A minibinder against a bacterial helix-turn-helix XRE domain protein

A lone phenylalanine sat in the middle of the binding site on this bacterial helix-turn-helix XRE domain protein, on a helix beside a largely hydrophobic strand. The structures and binding effects described here, however believable, were computed and never measured.

Target sequence: MSGIRSPKELGEALRQKRKAKGLTQTAAGKPVNLVQSKISQIENGTLAIELSTLFRLLAALDLELVVQPRQKHEIKGDEW

Starting minibinder, 66 residues: QHYEIMLRPYPKLPGESYADQPRRNARRIAKAVKKLGPDAAALLEKEFPGTEVVLAELKKLDEEDQ

The predicted pose of the binder on its target:
């Protein structure tokens, strides 16, 4: 499995991408009208977040969310 | 079966704003759900409450762009 498996994994990935861009939580949220506390919640994986809220943060970080079927054929050794 | 959620770098389009980028990503998700069916929608709703509302908004925007 190579996808995101939990809200905590999603949040940590977003945090790392934000840090790689050199942005504070406050700065990342400004262009998309997200307050720092909401970004903190997303990055910590502590609460369910609405998809619209997630899309705003993704835009601020130049990321997209992809939903796709898991491949049933062998890709690497970690397939089910 | 199973579906997965992934994050990928988003190629920046010339002149695109922060308002445009969320809409474009959301349109890609709506297309994926339409193609994959209700199991993909259920995964998104489980992980991200309010997915049905977002998909309804995107369906409306899709028609507007036609």
């Amino acid at each position: 499995m190579s996808g995101i498996r939990s809200p905590k994994e999603l949040g940590e990935a977003l945090r790392q991408k934000r840090k790689a861009k050199g942005l504070t939580q406050t700065a990342a949220g400004k262009p998309v009208n997200l307050v720092q506390s909401k970004i903190s919640q997303i990055e910590n994986g502590t609460l369910a977040i609405e998809l619209s809220t997630l899309f705003r943060l993704l835009a601020a970080l130049d990321l997209e969310l992809v939903v796709q079927p898991r491949q049933k054929h062998e890709i690497k050794g970690d397939e089910w | 079966q199973h579906y997965e959620i992934m994050l990928r770098p988003y190629p920046k389009l010339p002149g695109e704003s922060y308002a445009d980028q969320p809409r474009r990503n959301a349109r890609r998700i709506a297309k994926a759900v339409k193609k994959l069916g209700p199991d993909a929608a259920a995964l998104l709703e489980k992980e991200f409450p309010g997915t049905e509302v977002v998909l309804a908004e995107l369906k409306k925007l899709d028609e507007e762009d036609q």

That phenylalanine, target F55, lay against P22, N25, A26 and I29 of the binder's first helix. The binder's strand paired with target residues E64 to Q68, while its loop residues Y18 and F48 occupied separate hydrophobic patches. Each step mutated the working design, meaning the best so far, and was compared with it.

1. Q21Y and N25K changed the first helix, where Q21 touched target A59, and N25 met target F55 and E64 and hydrogen-bonded to the L65 backbone. Predicted binding was weaker. No reliable model of the complex emerged, so loss of that hydrogen bond was only a possible cause.

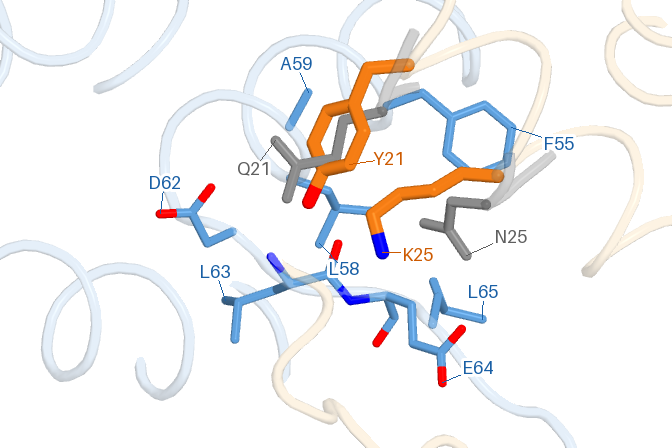
Q21Y and N25K near target F55, A59, E64 and L65, with old side chains gray, new ones orange and target residues blue. Only one of the repeated predictions is pictured each time, with dashes for its possible hydrogen bonds; the description keeps to bonds found in a majority of the models.

2. I5L and P9Y altered the binder's strand, where I5 rested on target L65 and P9 grazed D62 and L63. Predicted affinity was essentially unchanged, and neither mutation was kept. L5 preserved the backbone bond to target I4 and added V67, while Y9 leaned on target D62. Leucine seemed an adequate hydrophobic substitute.

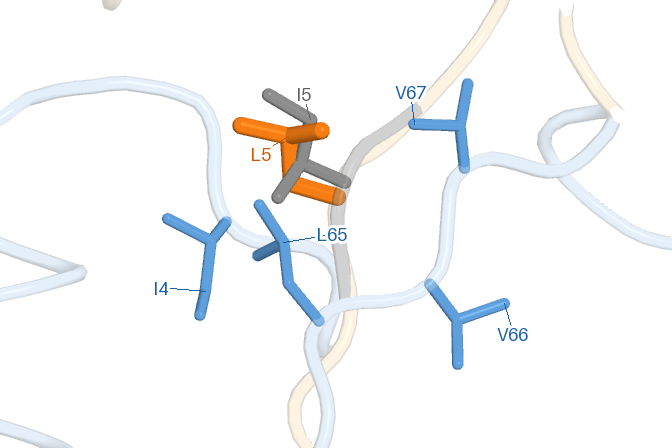
I5L beside target I4, L65, V66 and V67.

3. Q1W replaced a terminal residue with no stable partner, and P49L a loop residue touching target A48. The calculation was indifferent, so both were dropped. W1 made a backbone hydrogen bond to target R70, and L49 gained target E50 and backbone bonds with I49 and L51. Contacts lost at binder H2 and V54 may have offset these.

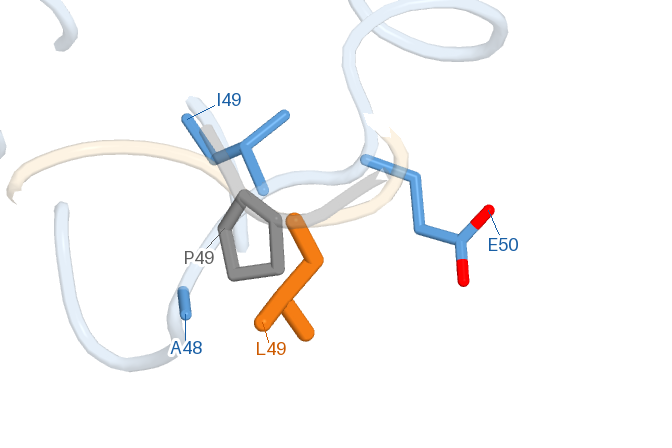
P49L beside target A48, I49 and E50.

4. Q21K and I29K put lysines in the first helix, where Q21 met target A59 and I29 lay against F55, L65 and V66. The pair was strongly disfavored by the calculation. The binder could not be placed with confidence. Burying a charge among those hydrophobic residues was a plausible cost, though Q21K may have contributed.

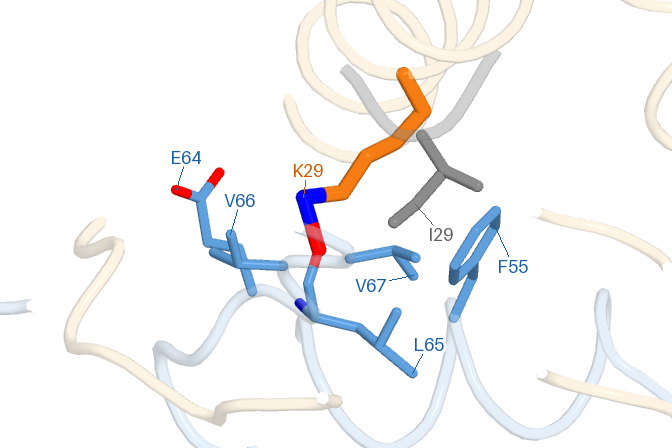
I29K near target F55, L65 and V66.

5. M6L changed a strand residue paired with the target V66 backbone, and N25Q lengthened the amide bonded to the target L65 backbone. Predicted binding held level, and the starting design stayed. L6 added target S2 and Q68, while Q25 bonded to both L63 and L65. Either amide apparently suited this exposed backbone.

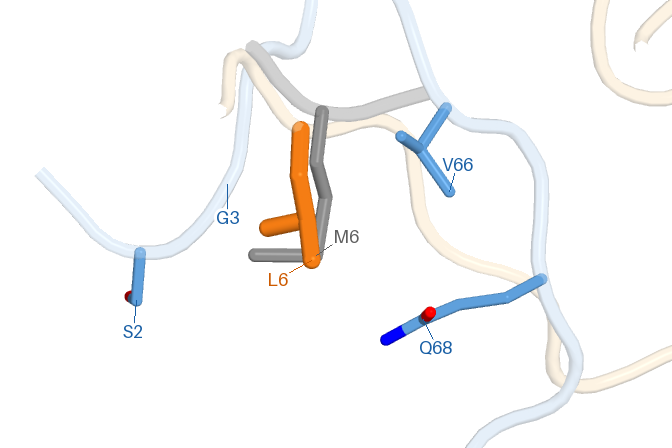
M6L among target S2, G3, V66 and Q68.

6. M6V revisited the strand position opposite target V66, while P22A changed a first-helix residue touching F55 and A59. Predicted affinity hardly moved, and neither was retained. V6 reached target Q68, and A22 held F55 but lost A59. Both changes may have been mild, or their effects may have cancelled.

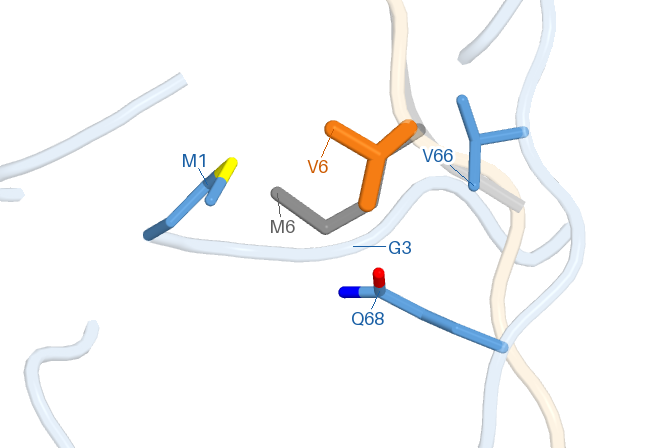
M6V near target M1, G3, V66 and Q68.

7. E4R reversed the charge of a strand residue that touched target G3 and R70 and hydrogen-bonded to Q68. Alongside it, L44Q made a second-helix contact with target V67 polar. The pair was expected to reduce affinity. With no trustworthy structure, repulsion from R70 and lost hydrophobic packing remained conjectures.

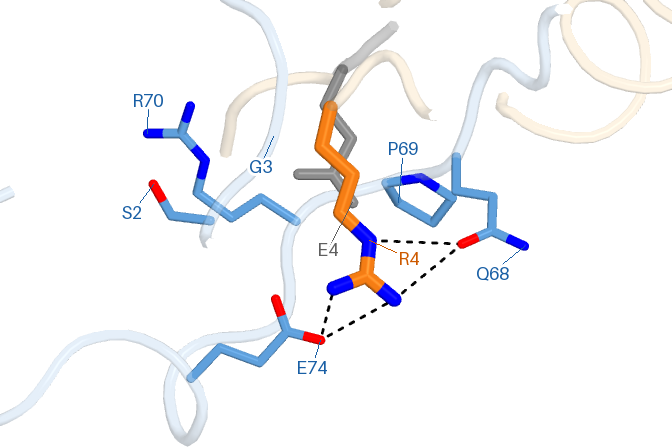
E4R near target G3, Q68 and R70.

8. M6V, opposite target V66, was combined with E47R in the second helix, where the glutamate only brushed target P7. Predicted binding was much stronger, and both mutations entered the working design. V6 nestled against target V66 and Q68. R47 lay on target W80 and hydrogen-bonded to the backbones of I4 and W80. Arginine suits backbone carbonyls and aromatic rings, which could explain the difference from step 6, but neither mutation was tested alone.

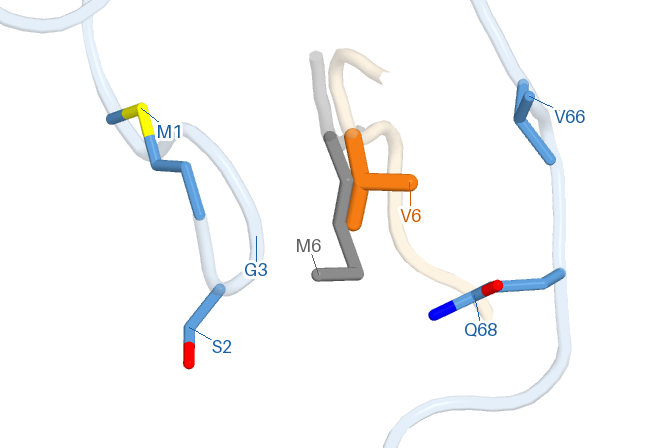
M6V with target S2, G3, V66 and Q68.

9. A26E and R28F changed the first helix, where A26 faced target F55 and R28 formed a salt bridge with target E64. The variant was far inferior by the score. E26 still met F55, but F28 found no lasting partner. Both the broken salt bridge and an acid against a hydrophobic ring were likely costs.

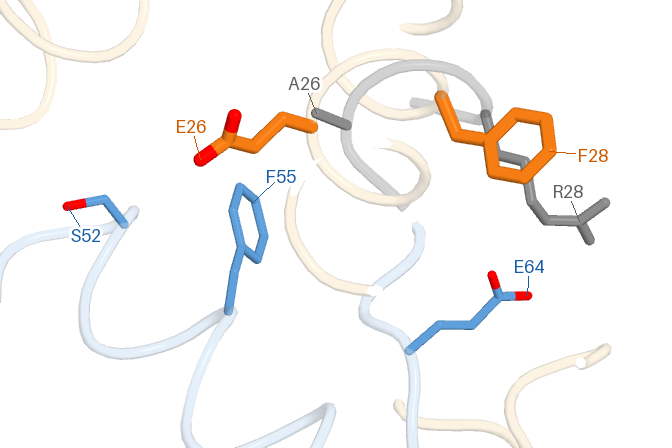
A26E and R28F near target S52, F55 and E64.

10. Y18F and F48I altered two loop aromatics. Y18 covered target P31, V32, A59 and A60, and F48 sat among target L10, I49, L51, L54, L65 and W80. Predicted affinity was lower. F18 lost A60, and I48 retained only L10 and L65, suggesting that the smaller side chains filled their sites less fully.

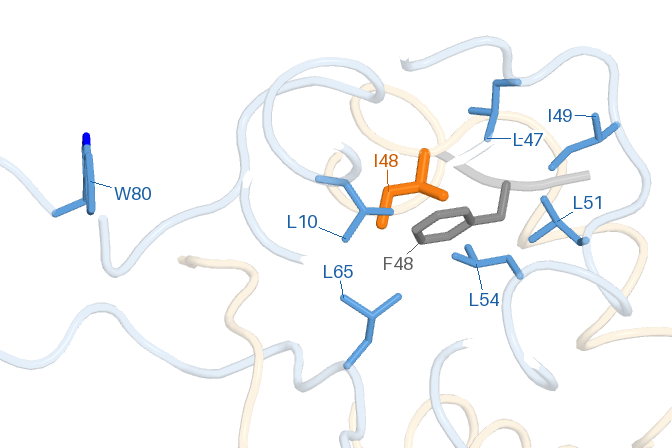
F48I among target L10, I49, L51, L54, L65 and W80.

11. I5K replaced the strand isoleucine resting on target L65, and Q21N shortened the helix residue beside target A59. The calculation disfavored this heavily. It yielded no dependable binding arrangement, though a lysine would probably fit poorly in such hydrophobic surroundings. The share of Q21N was unknown.

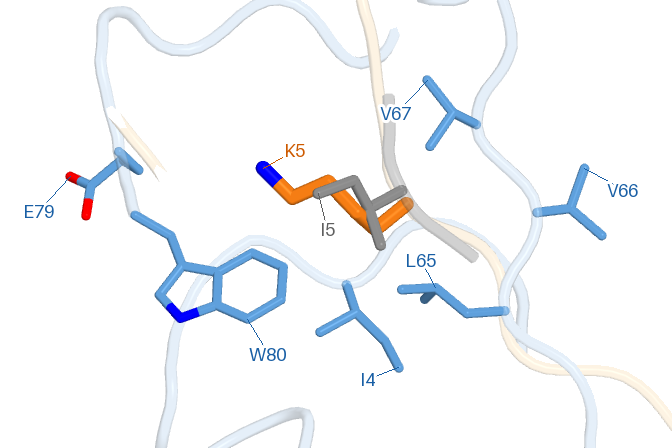
I5K near target I4, L65, V67 and W80.

12. I5T made the same contact with target L65 more polar, while A26V enlarged the residue facing target F55. Weaker predicted binding followed. T5 gained a hydrogen bond to the target I4 backbone but left L65, V26 stayed on F55, and binder R47 lost target W80. The new bond apparently did not repay the lost packing.

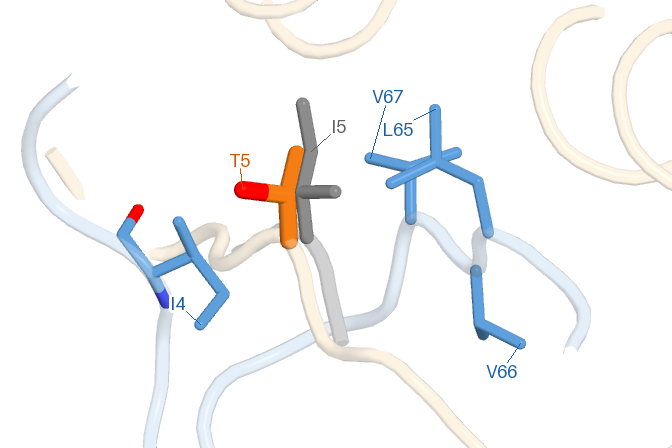
I5T beside target I4, L65, V66 and V67.

13. V6L enlarged the strand residue on target V66 and Q68, and Y18N removed the ring over target P31, V32, A59 and A60. Predicted affinity was much lower. L6 kept the valine's partners, whereas N18 merely skimmed A59. Since leucine had been tolerated in step 5, the uncovered patch was the likelier explanation.

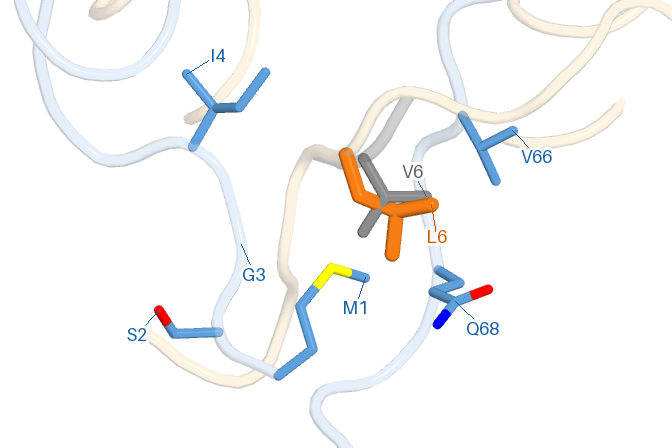
V6L near target S2, G3, V66 and Q68.

14. R8N changed a strand residue that paired with the target E64 backbone and lay across V66. With it, I29L reshaped the helix contact with target F55 and L65. The pair was expected to reduce affinity sharply. N8 kept the backbone bond but traded V66 for E64, while L29 added target V67. These modest shifts did not explain so large a loss.

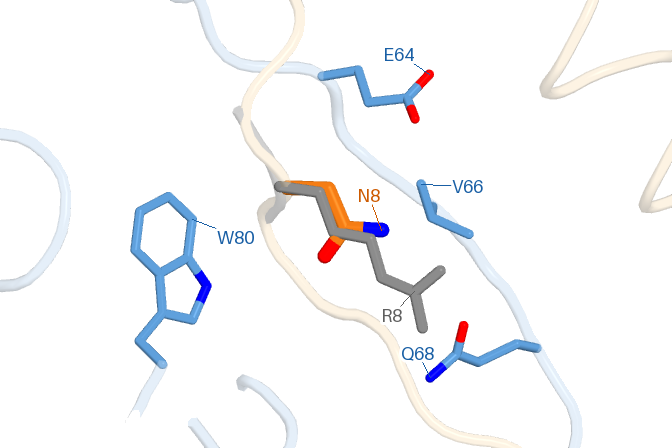
R8N near target E64, V66, Q68 and W80.

15. P22W introduced a large ring where proline met target F55, R56 and A59, and L44Q replaced a leucine that by then touched target L51. Predicted binding was far weaker. The complex could not be modelled reliably, so crowding by tryptophan and the polarity of glutamine were only candidate reasons.

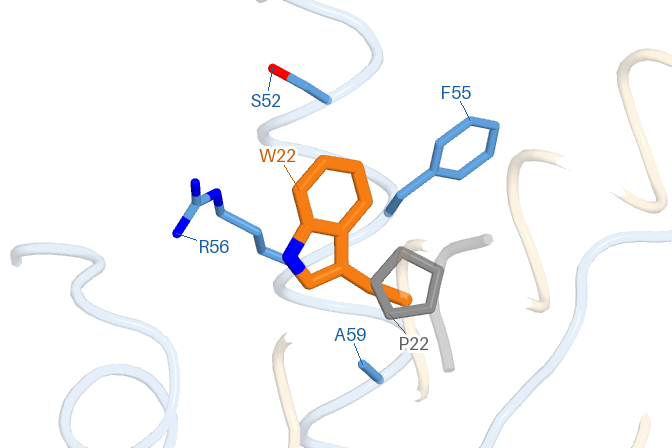
P22W near target S52, F55, R56 and A59.

16. P22S changed that same proline, and R47K replaced the arginine engaging target I4 and W80. By the score, the result was greatly inferior. S22 touched target F55 and bonded to its backbone but lost R56 and A59, and K47 met only target R5. Positive charge alone apparently did not reproduce arginine's contacts, although either mutation could have driven the loss.

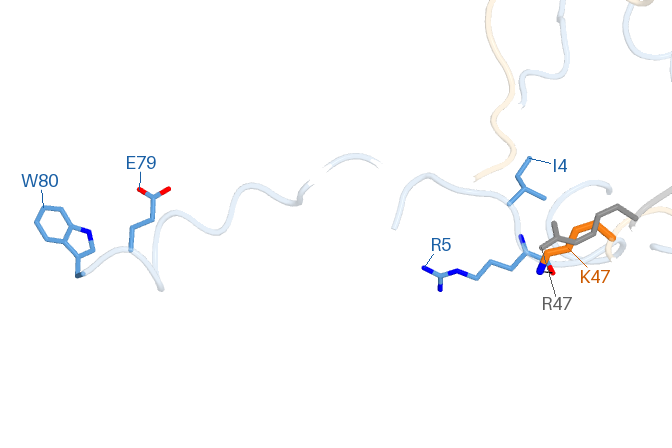
R47K near target I4, R5, E79 and W80.

17. I5V trimmed the strand residue on target L65, and K46V replaced a second-helix lysine at the fringe of target E79 and W80. Predicted affinity came out far lower. V5 kept the same partners, and V46 had no persistent ones. The contacts gave no clear explanation, though looser packing or lost attraction to the target's acidic tail was conceivable.

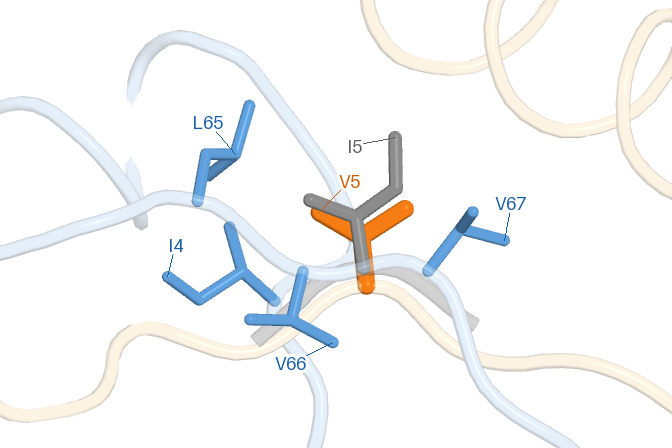
I5V beside target I4, L65, V66 and V67.

18. Y18W enlarged the ring over target P31, V32, A59 and A60, while R47A cut back the side chain reaching target I4 and W80. The calculation disfavored the pair. W18 covered the same patch, but A47 no longer engaged the target, making the missing arginine contacts the more probable cause.

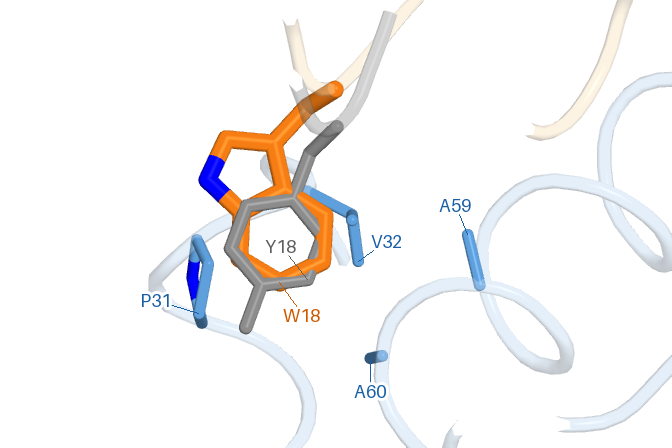
Y18W with target P31, V32, A59 and A60.

19. Y3H changed a strand residue lying on target Q68 and P69. Y10L changed a loop residue that touched target L63 and E64 and shared a backbone bond with D62. Predicted affinity was higher, and both mutations were kept. H3 retained only Q68, and L10 preserved the tyrosine's contacts. Elsewhere, binder L7, R28 and L36 gained packing against target L14, E64 and V67, respectively, so the benefit may have been indirect.

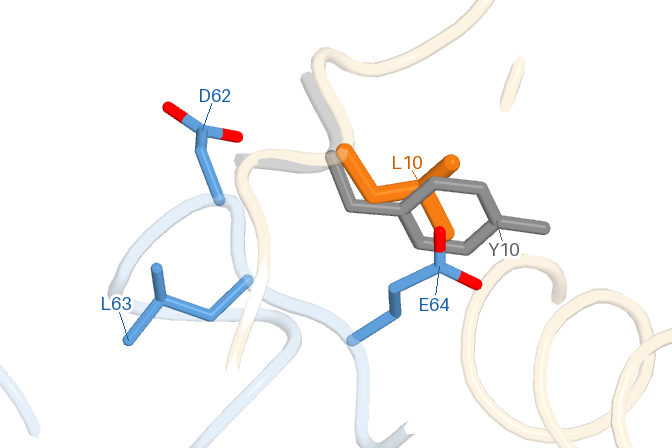
Y10L beside target D62, L63 and E64.

The best design came from step 19 and carried Y3H, M6V, Y10L and E47R. Its interface was confidently modelled, and its predicted binding was much stronger than that of the start.

Final sequence: QHHEIVLRPLPKLPGESYADQPRRNARRIAKAVKKLGPDAAALLEKRFPGTEVVLAELKKLDEEDQ

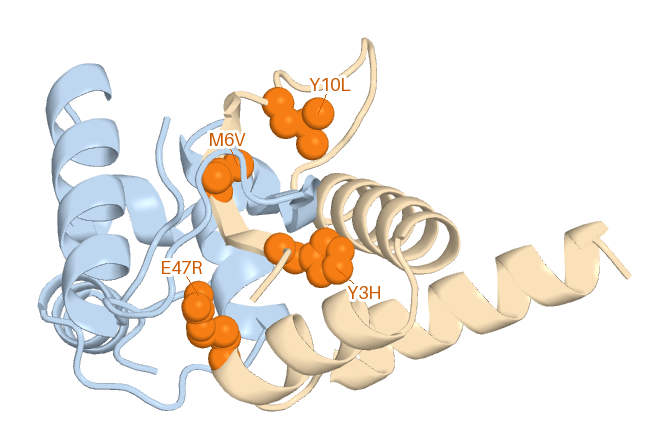
The final complex, with the target pale blue, the binder pale orange and the side chains of Y3H, M6V, Y10L and E47R as orange spheres.

Because mutations came in pairs, preferences at single positions remained inferences. The predictions favored a binder strand paired along target E64 to Q68, with isoleucine or leucine at position 5 and a hydrophobic residue such as valine at 6. Around target F55, they favored proline or alanine at binder position 22, alanine at 26 and isoleucine at 29, supported by an amide at 25 for the target backbone and arginine at 28 for E64. On the flanks, they favored an aromatic ring at 18, phenylalanine at 48, and arginine at 47 reaching target I4, D78 and W80. Positions 3 and 10 did not need tyrosine.

The changes to avoid, as judged by the calculation, were charges at the hydrophobic positions 5, 26 and 29, smaller side chains at 5, tryptophan or serine at 22, glutamine at 44, and removal of the rings at 18 and 48 or the arginines at 8, 28 and 47.